# A minibinder against a Mucor DUF3074 protein

The binder covers a surface of the Mucor DUF3074 domain-containing protein made mainly of two loops and a helix rich in aromatic residues, with lysines at one edge.

The target: MTPISQAQLQDPSKASSIVESIFEKGYQLIKESRNWTLKYTNDNILTRYIKLPKDSHKYYQRCSLHKDVTYDQLRELLFVNHTMNQPKYTNLLEEAVFLSKLTAESEIYWLGFQTPILSYSREFIQLIATRETGRRFMVVSQPVDYPNMKPRKGYVRGKYQSWESVEELEDGTVEWICISQGSGGGYVPGFIADYYVGRDLHQNVLGVLKTIQQDNIKEK

The starting binder, 87 residues long: DIDDDEYDALVALIEGNGWFAIFILDDYLTRYVRNGSAIDDPFVIRLLIRALEIILDDDDNDEVDDDERAIVRRLIRRAERALRRLQ

Co-folded model of the target and the binder:
């Protein structure tokens, strides 16, 4: 996983082309990931993975079907104001800072994951783009090499990429898929980090469902 | 100084939050193994051992092959030797 260089993003036509290619890769990965190796089923949330020969980290897929929440409920948290809403449901993510607008559908953010004790916190500089077509949206996140911003004191800069897709199916069931690959930025062997990532991917779904449940109580 | 209740709470946090486990392993394996720094807190070494043992103890873990399991076992043995030197 190679971060997008800040220089590549300075040319608007290159930036638009890069964003388009990221979405196209996401559609392809989501399609392919349905055939990846199934590792976990937690609370009817499936986790699949593939190890590509050249990569130091696995790709993980998380897939869930929802009948008790609507497309619009998920859209409100995961699509509308996506990055500023992430701390509400993403474990350890305490801060999201807007850095710049890149294209009509993409922005660059600093994301801060705080740890409680014994460890450095982690930060990520990410290009985040959102696109909706009918009753399907995709959120994509890619690492950016951003040398103008030094790591915050007490933080190690990591890298991750993700593609998140939510689609309302014909029967009103909502399919939610996330593809991810990530590094904590340190020197742990990739297979050790990947074990823990794969084990806990379902927790993001549970966190979002809990947030929706809490929001419904407040509004009613 | 960390007591038994605090240790148990941190183990529970490792078991319940994979990213916390990754960050602990990453920071302390980098310090301990790559940089050659002594870890002089036996409690931290015990947490490292526990986080590595969880990987081996998962009977359903078919993602990690025999060579990789051997790496984890070597890391545990190295940490156990360091722990004995402090006690």
């Amino acid at each position: 996983m190679t971060p997008i260089s800040q220089a590549q993003l300075q040319d608007p036509s290159k930036a638009s082309s890069i964003v388009e290619s990221i979405f196209e890769k996401g559609y392809q990965l989501i399609k392919e990931s349905r055939n990846w190796t199934l590792k976990y089923t937690n609370d009817n949330i499936l986790t699949r993975y593939i190890k590509l020969p050249k990569d130091s980290h696995k790709y993980y897929q998380r897939c869930s079907l929802h009948k008790d929440v609507t497309y619009d409920q998920l859209r409100e948290l995961l699509f509308v104001n996506h990055t500023m809403n992430q701390p509400k449901y993403t474990n350890l993510l305490e801060e999201a800072v807007f850095l710049s607008k890149l294209t009509a559908e993409s922005e660059i953010y600093w994301l801060g994951f705080q740890t409680p004790i014994l460890s450095y916190s982690r930060e990520f500089i990410q290009l985040i783009a959102t696109r909706e077509t009918g009753r399907r949206f995709m959120v994509v996140s890619q690492p950016v090499d951003y040398p103008n911003m030094k790591p915050r004191k007490g933080y190690v800069r990591g890298k991750y990429q993700s593609w998140e897709s939510v689609e309302e199916l014909e029967d009103g069931t909502v399919e939610w898929i996330c593809i991810s690959q990530g590094s904590g930025g340190g020197y742990v062997p990739g297979f050790i980090a990947d074990y823990y990532v794969g084990r806990d991917l379902h927790q993001n779904v549970l966190g979002v469902l809990k947030t929706i449940q809490q929001d419904n109580i407040k509004e009613k | 100084d960390i007591d038994d209740d605090e240790y148990d709470a941190l183990v529970a946090l490792i078991e319940g939050n994979g990213w916390f486990a990754i960050f602990i392993l990453d920071d302390y394996l980098t310090r301990y193994v790559r940089n050659g720094s002594a870890i002089d807190d036996p409690f931290v070494i015990r947490l490292l051992i526990r986080a590595l043992e969880i990987i081996l103890d998962d009977d359903d873990n078919d993602e990690v092959d025999d060579d990789e399991r051997a790496i984890v076992r070597r890391l545990i043995r190295r940490a156990e030797r360091a722990l004995r030197r402090l006690q």

The binder's second helix lies against the target loops around L118 and Y187 and the target helix carrying Y196. All structures and binding outcomes here are computed, not measured. Each design mutates the running best, and its mutations carry forward only if predicted binding improves.

## The central helix and its neighbours

By the model's reckoning, the L29I, I54R, I71T variant binds about as well as the starting design. I29 gains packing on target Y187 and V188, while T71 largely releases target F191, and R54 leaves target Y196 and sits near the like charge of target R199. Gains and losses may cancel.

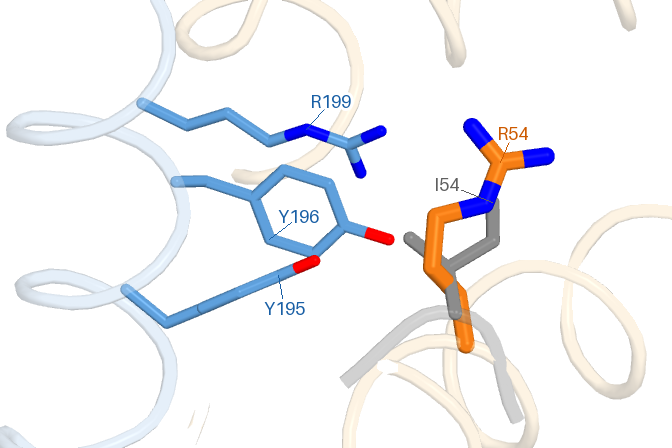
I54R beside target Y195, Y196 and R199, with the old side chain gray, the new one orange and target residues blue. These views use one predicted model apiece and draw its polar contacts as dashes; the text counts only contacts that most of the models share.

The model says D27Y with A51F weakens the interface. Binder D27 makes a salt bridge to target R122 and hydrogen bonds to target S119 and Y120; tyrosine offers only packing. F51 keeps its backbone bond to target Y196, so I suspect the lost carboxylate.

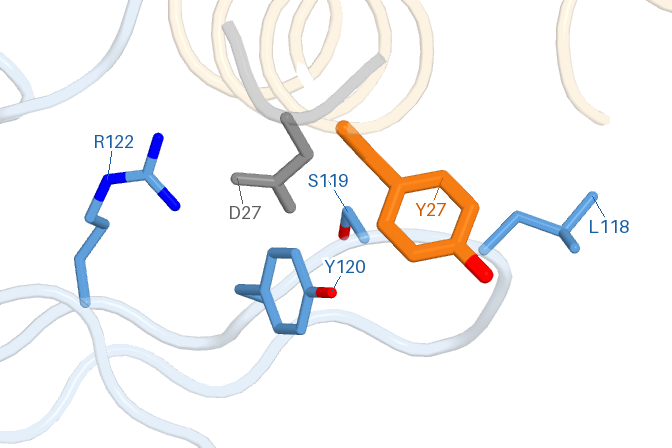
D27Y beside target L118, S119, Y120 and R122.

For the R34V, F43G mutant, predicted binding is enhanced, and it becomes the running best. V34 gives up arginine's packing on target Y187, and binder position 43 has no lasting contact before or after. Binder N61 gains a hydrogen bond to target K39, but the contacts hardly explain the improvement.

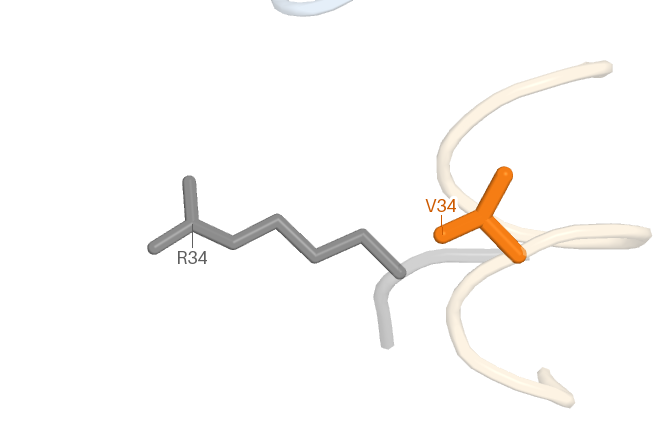
R34V, with the old binder overlaid on the new pose and no target residue near enough to draw.

Following A21V and T30M, the target should be bound about as well as by the running best. V21 still rests on target Y196, and the longer M30 reaches target Y120 as well as Y187, without evident benefit.

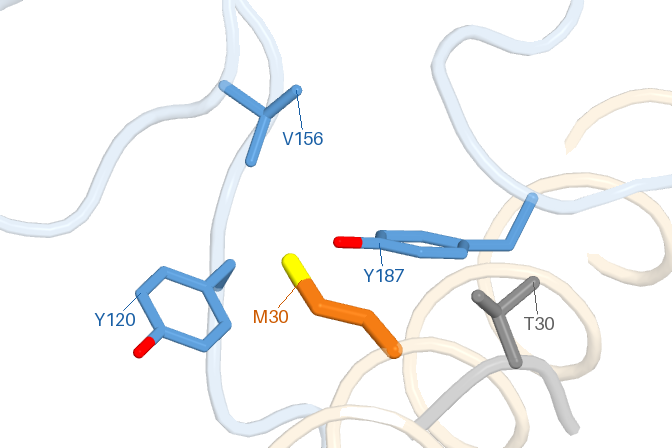
T30M near target Y120, V156 and Y187, with the old binder overlaid on the new pose.

If A51I and I55G are introduced, binding is expected to stay about the same. G55 surrenders most of the packing on target I192, Y195 and Y196, while I51 adds some on that last tyrosine, perhaps compensating.

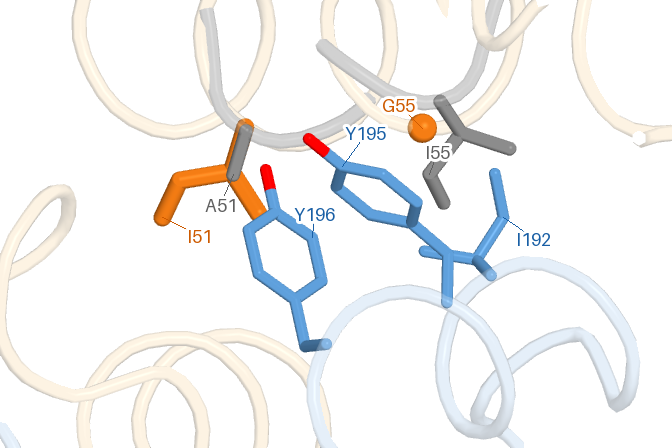
I55G and A51I beside target I192, Y195 and Y196.

## The first helix and the polar contacts

The L10M, D58F variant is modelled as a weaker binder than the running best. M10 extends from target I117 to P116, but F58 loses aspartate's hydrogen bond and packing with target Y195. Phenylalanine's side chain cannot replace that bond, which may be the cost.

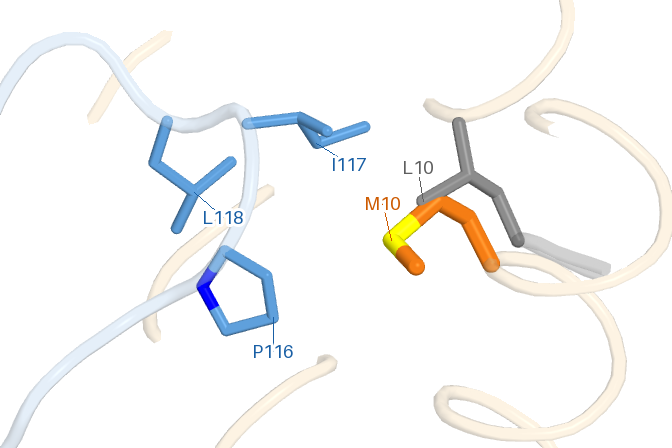
L10M beside target P116, I117 and L118.

In the model, I14V, E15W and L29V together weaken the interface. W15 lies against target R199 and V29 against target Y187, but binder position 14 loses its backbone bond to that arginine. Binder D26 also loosens its hold on target G186 and V188, and these losses may outweigh the new packing.

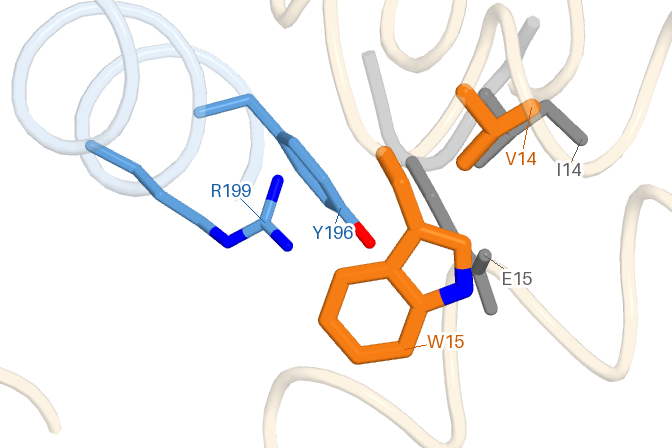
I14V and E15W beside target Y196 and R199.

With I22A and D62N, predicted binding is preserved. The smaller A22 keeps target A193 but no longer reaches Y196, and neutral N62 loses the salt bridge to target K39. Both contacts seem dispensable here, possibly helped by binder I14 now meeting target Y196.

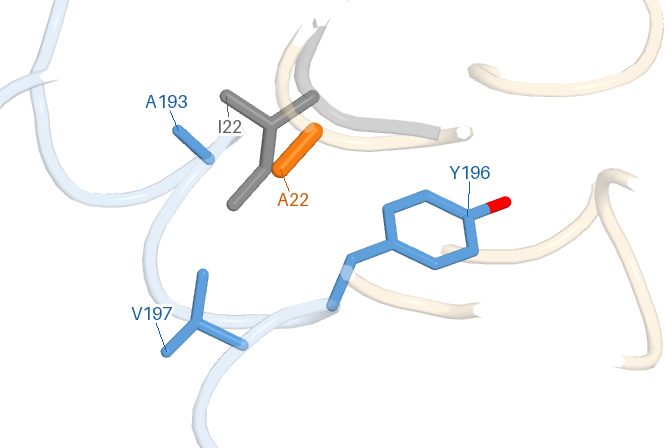
I22A beside target A193, Y196 and V197.

After N17M and D27L, the target is predicted to be bound less well. M17 gains packing on target L92, while L27 settles on target L118 and forfeits the bonds to target R122 and Y120. As with tyrosine, hydrophobic contact seems a poor substitute for this aspartate.

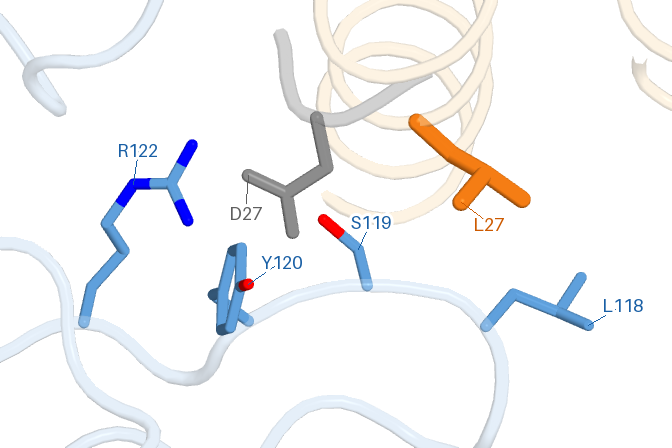
D27L beside target L118, S119, Y120 and R122.

## The third helix and the acidic loop

If the binder takes I24V, L47G and N61H, binding is expected to weaken. V24 retains target L118, but H61 loses asparagine's contacts with target K39 and Y195. Binder L47 only grazes the target, though glycine there could destabilize the helix. These effects cannot be separated.

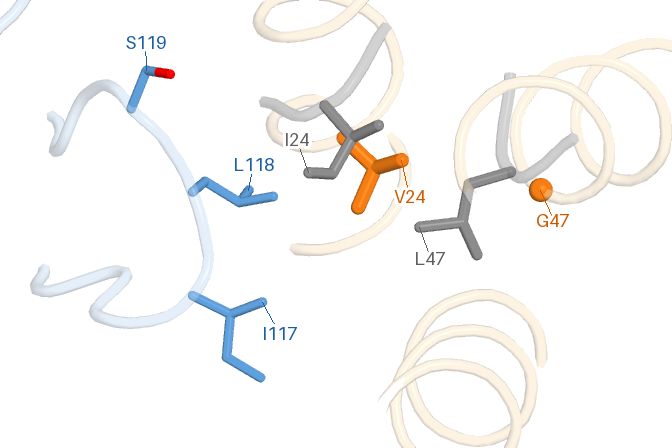
I24V and L47G near target I117, L118 and S119.

By the model's estimate, the G16S, L25I, E63D variant is a stronger binder, and it becomes the running best. S16 remains marginal to the interface, and I25 shifts its packing from target Y196 to V188. The shorter D63 gives up target Y49 and Y60 but pairs with both target K39 and K58, where glutamate pairs only with the latter. That charge pairing is a plausible contributor, though no mutation is tested alone.

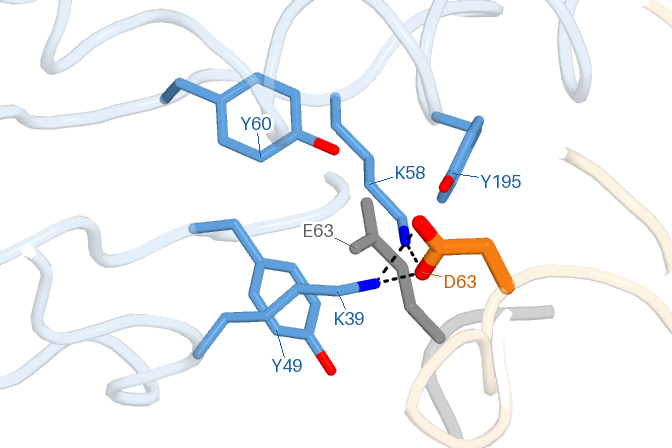
E63D among target K39, Y49, K58, Y60 and Y195.

The model has A51L with L52A weakening the interface. L51 adds packing on target Y196, much as isoleucine does, while A52 loses a glancing contact with target I192. Binder I2 and L10 both leave target I117, so the helices may have shifted.

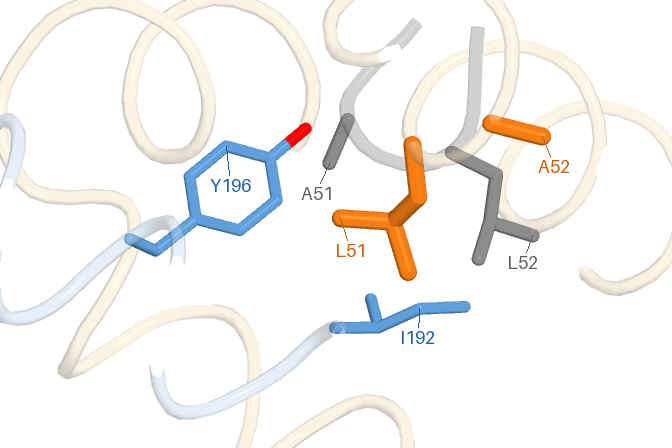
A51L and L52A beside target I192 and Y196.

## In and around the central helix's first turns

For the L13H, F23Y mutant, computed binding is diminished. H13 remains peripheral, and Y23 keeps target T115 and R122 while adding L92. Those contacts do not explain the drop; burying new polar groups might.

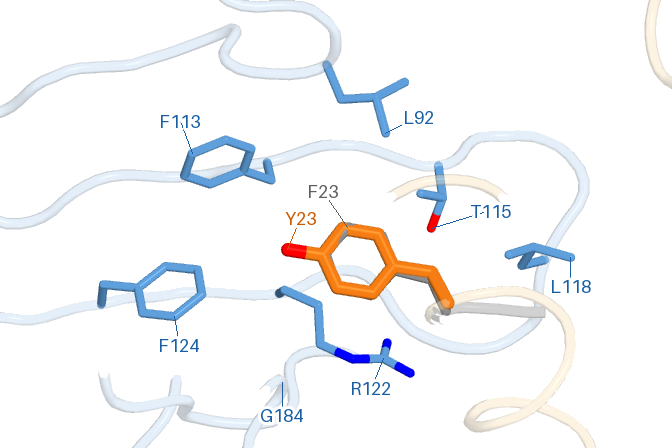
F23Y among target L92, F113, T115, L118 and R122.

Following N17I, G18W and F20W, the target is predicted to be bound far worse. I17 makes little contact, W18 presses against target Y196, R199 and D200, and W20 loses target L92. The backbone bond from binder G18 to target D200 also disappears. Two bulky rings may keep the helix from seating.

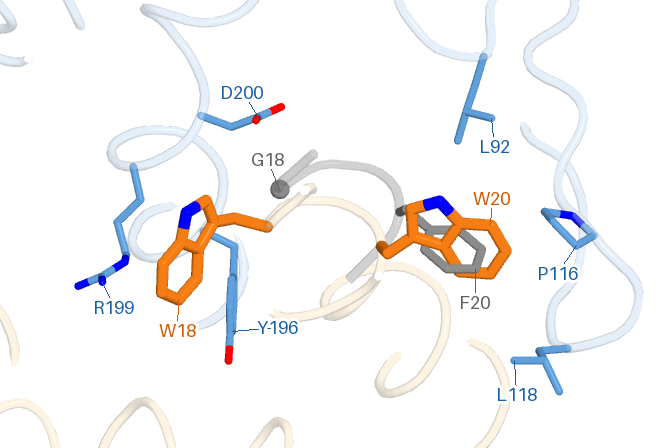
F20W and G18W with target L92, P116, L118, Y196, R199 and D200.

If F23Q and L29V are introduced, modelled binding weakens. Q23 still meets target T115 and R122, and V29 still meets target Y187, so the explanation is uncertain. Glutamine may fill the space less well than a phenyl ring, although L29V also appears in an earlier design predicted to be weaker.

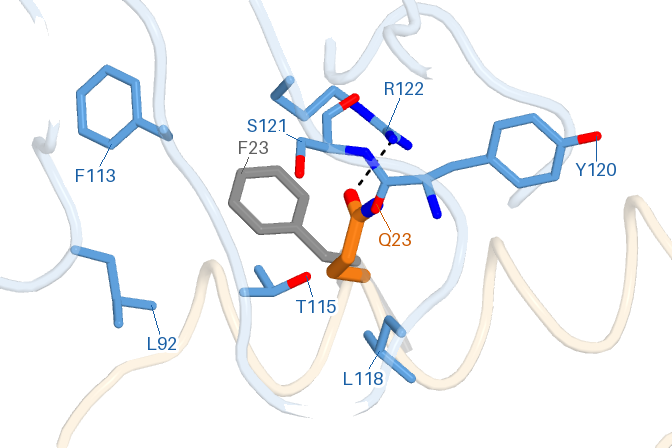
F23Q among target L92, F113, T115, L118 and R122.

The model rates the F20K, D58M variant a far weaker binder than the running best. Binder F20 nestles among target L92, P116 and L118, a hydrophobic patch that charged lysine all but abandons. M58, like phenylalanine before it, loses the hydrogen bond to target Y195. Both probably contribute.

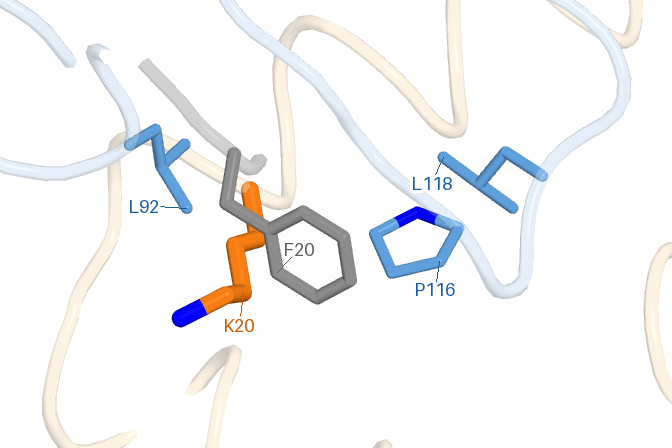
F20K beside target L92, P116 and L118.

According to the model, N17V with I71M leaves binding about the same. V17 now leans on target N91 and L92, and M71 adds target P189 to F191. Contacts lost at binder I25 and D27 may offset this peripheral packing.

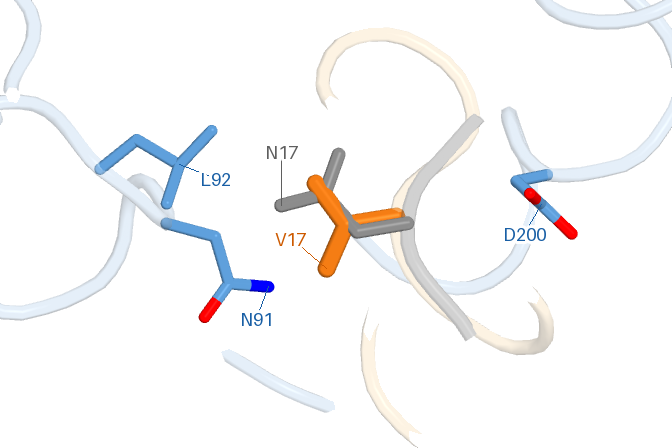
N17V beside target N91, L92 and D200.

## The whole interface

The best design carries G16S, L25I, R34V, F43G and E63D. It is predicted to bind far better than the start, with a confidently modelled interface.

Its sequence: DIDDDEYDALVALIESNGWFAIFIIDDYLTRYVVNGSAIDDPGVIRLLIRALEIILDDDDNDDVDDDERAIVRRLIRRAERALRRLQ

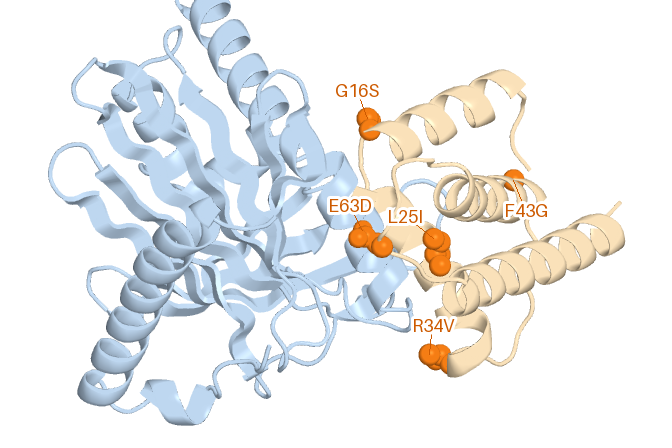
The final complex, with the target pale blue, the binder pale orange and side chains that differ from the start as orange spheres.

The predictions favor a central helix with phenylalanine at binder position 20, against target L92, P116 and L118, and at 23, against target T115 and R122. Glycine suits binder position 18, close to target D200. Aspartates suit binder positions 26 and 27: in the final complex both bond to target loop backbones, and the first pairs with target R122.

Farther along, hydrophobic binder residues 54, 55, 64, 71 and 72 cover the target helix from F191 to Y196. The model favors a hydrogen-bonding aspartate at binder position 58 for target Y195, and a short acid at 63 for target K39 and K58.

Because the mutations come in groups, these assignments are inferences. Still, the predictions argue against hydrophobic replacements for binder D27 or D58, charge at position 20, added polarity at 23, and tryptophans at 18 and 20 together. Extra packing at the rim brings no reliable predicted gain.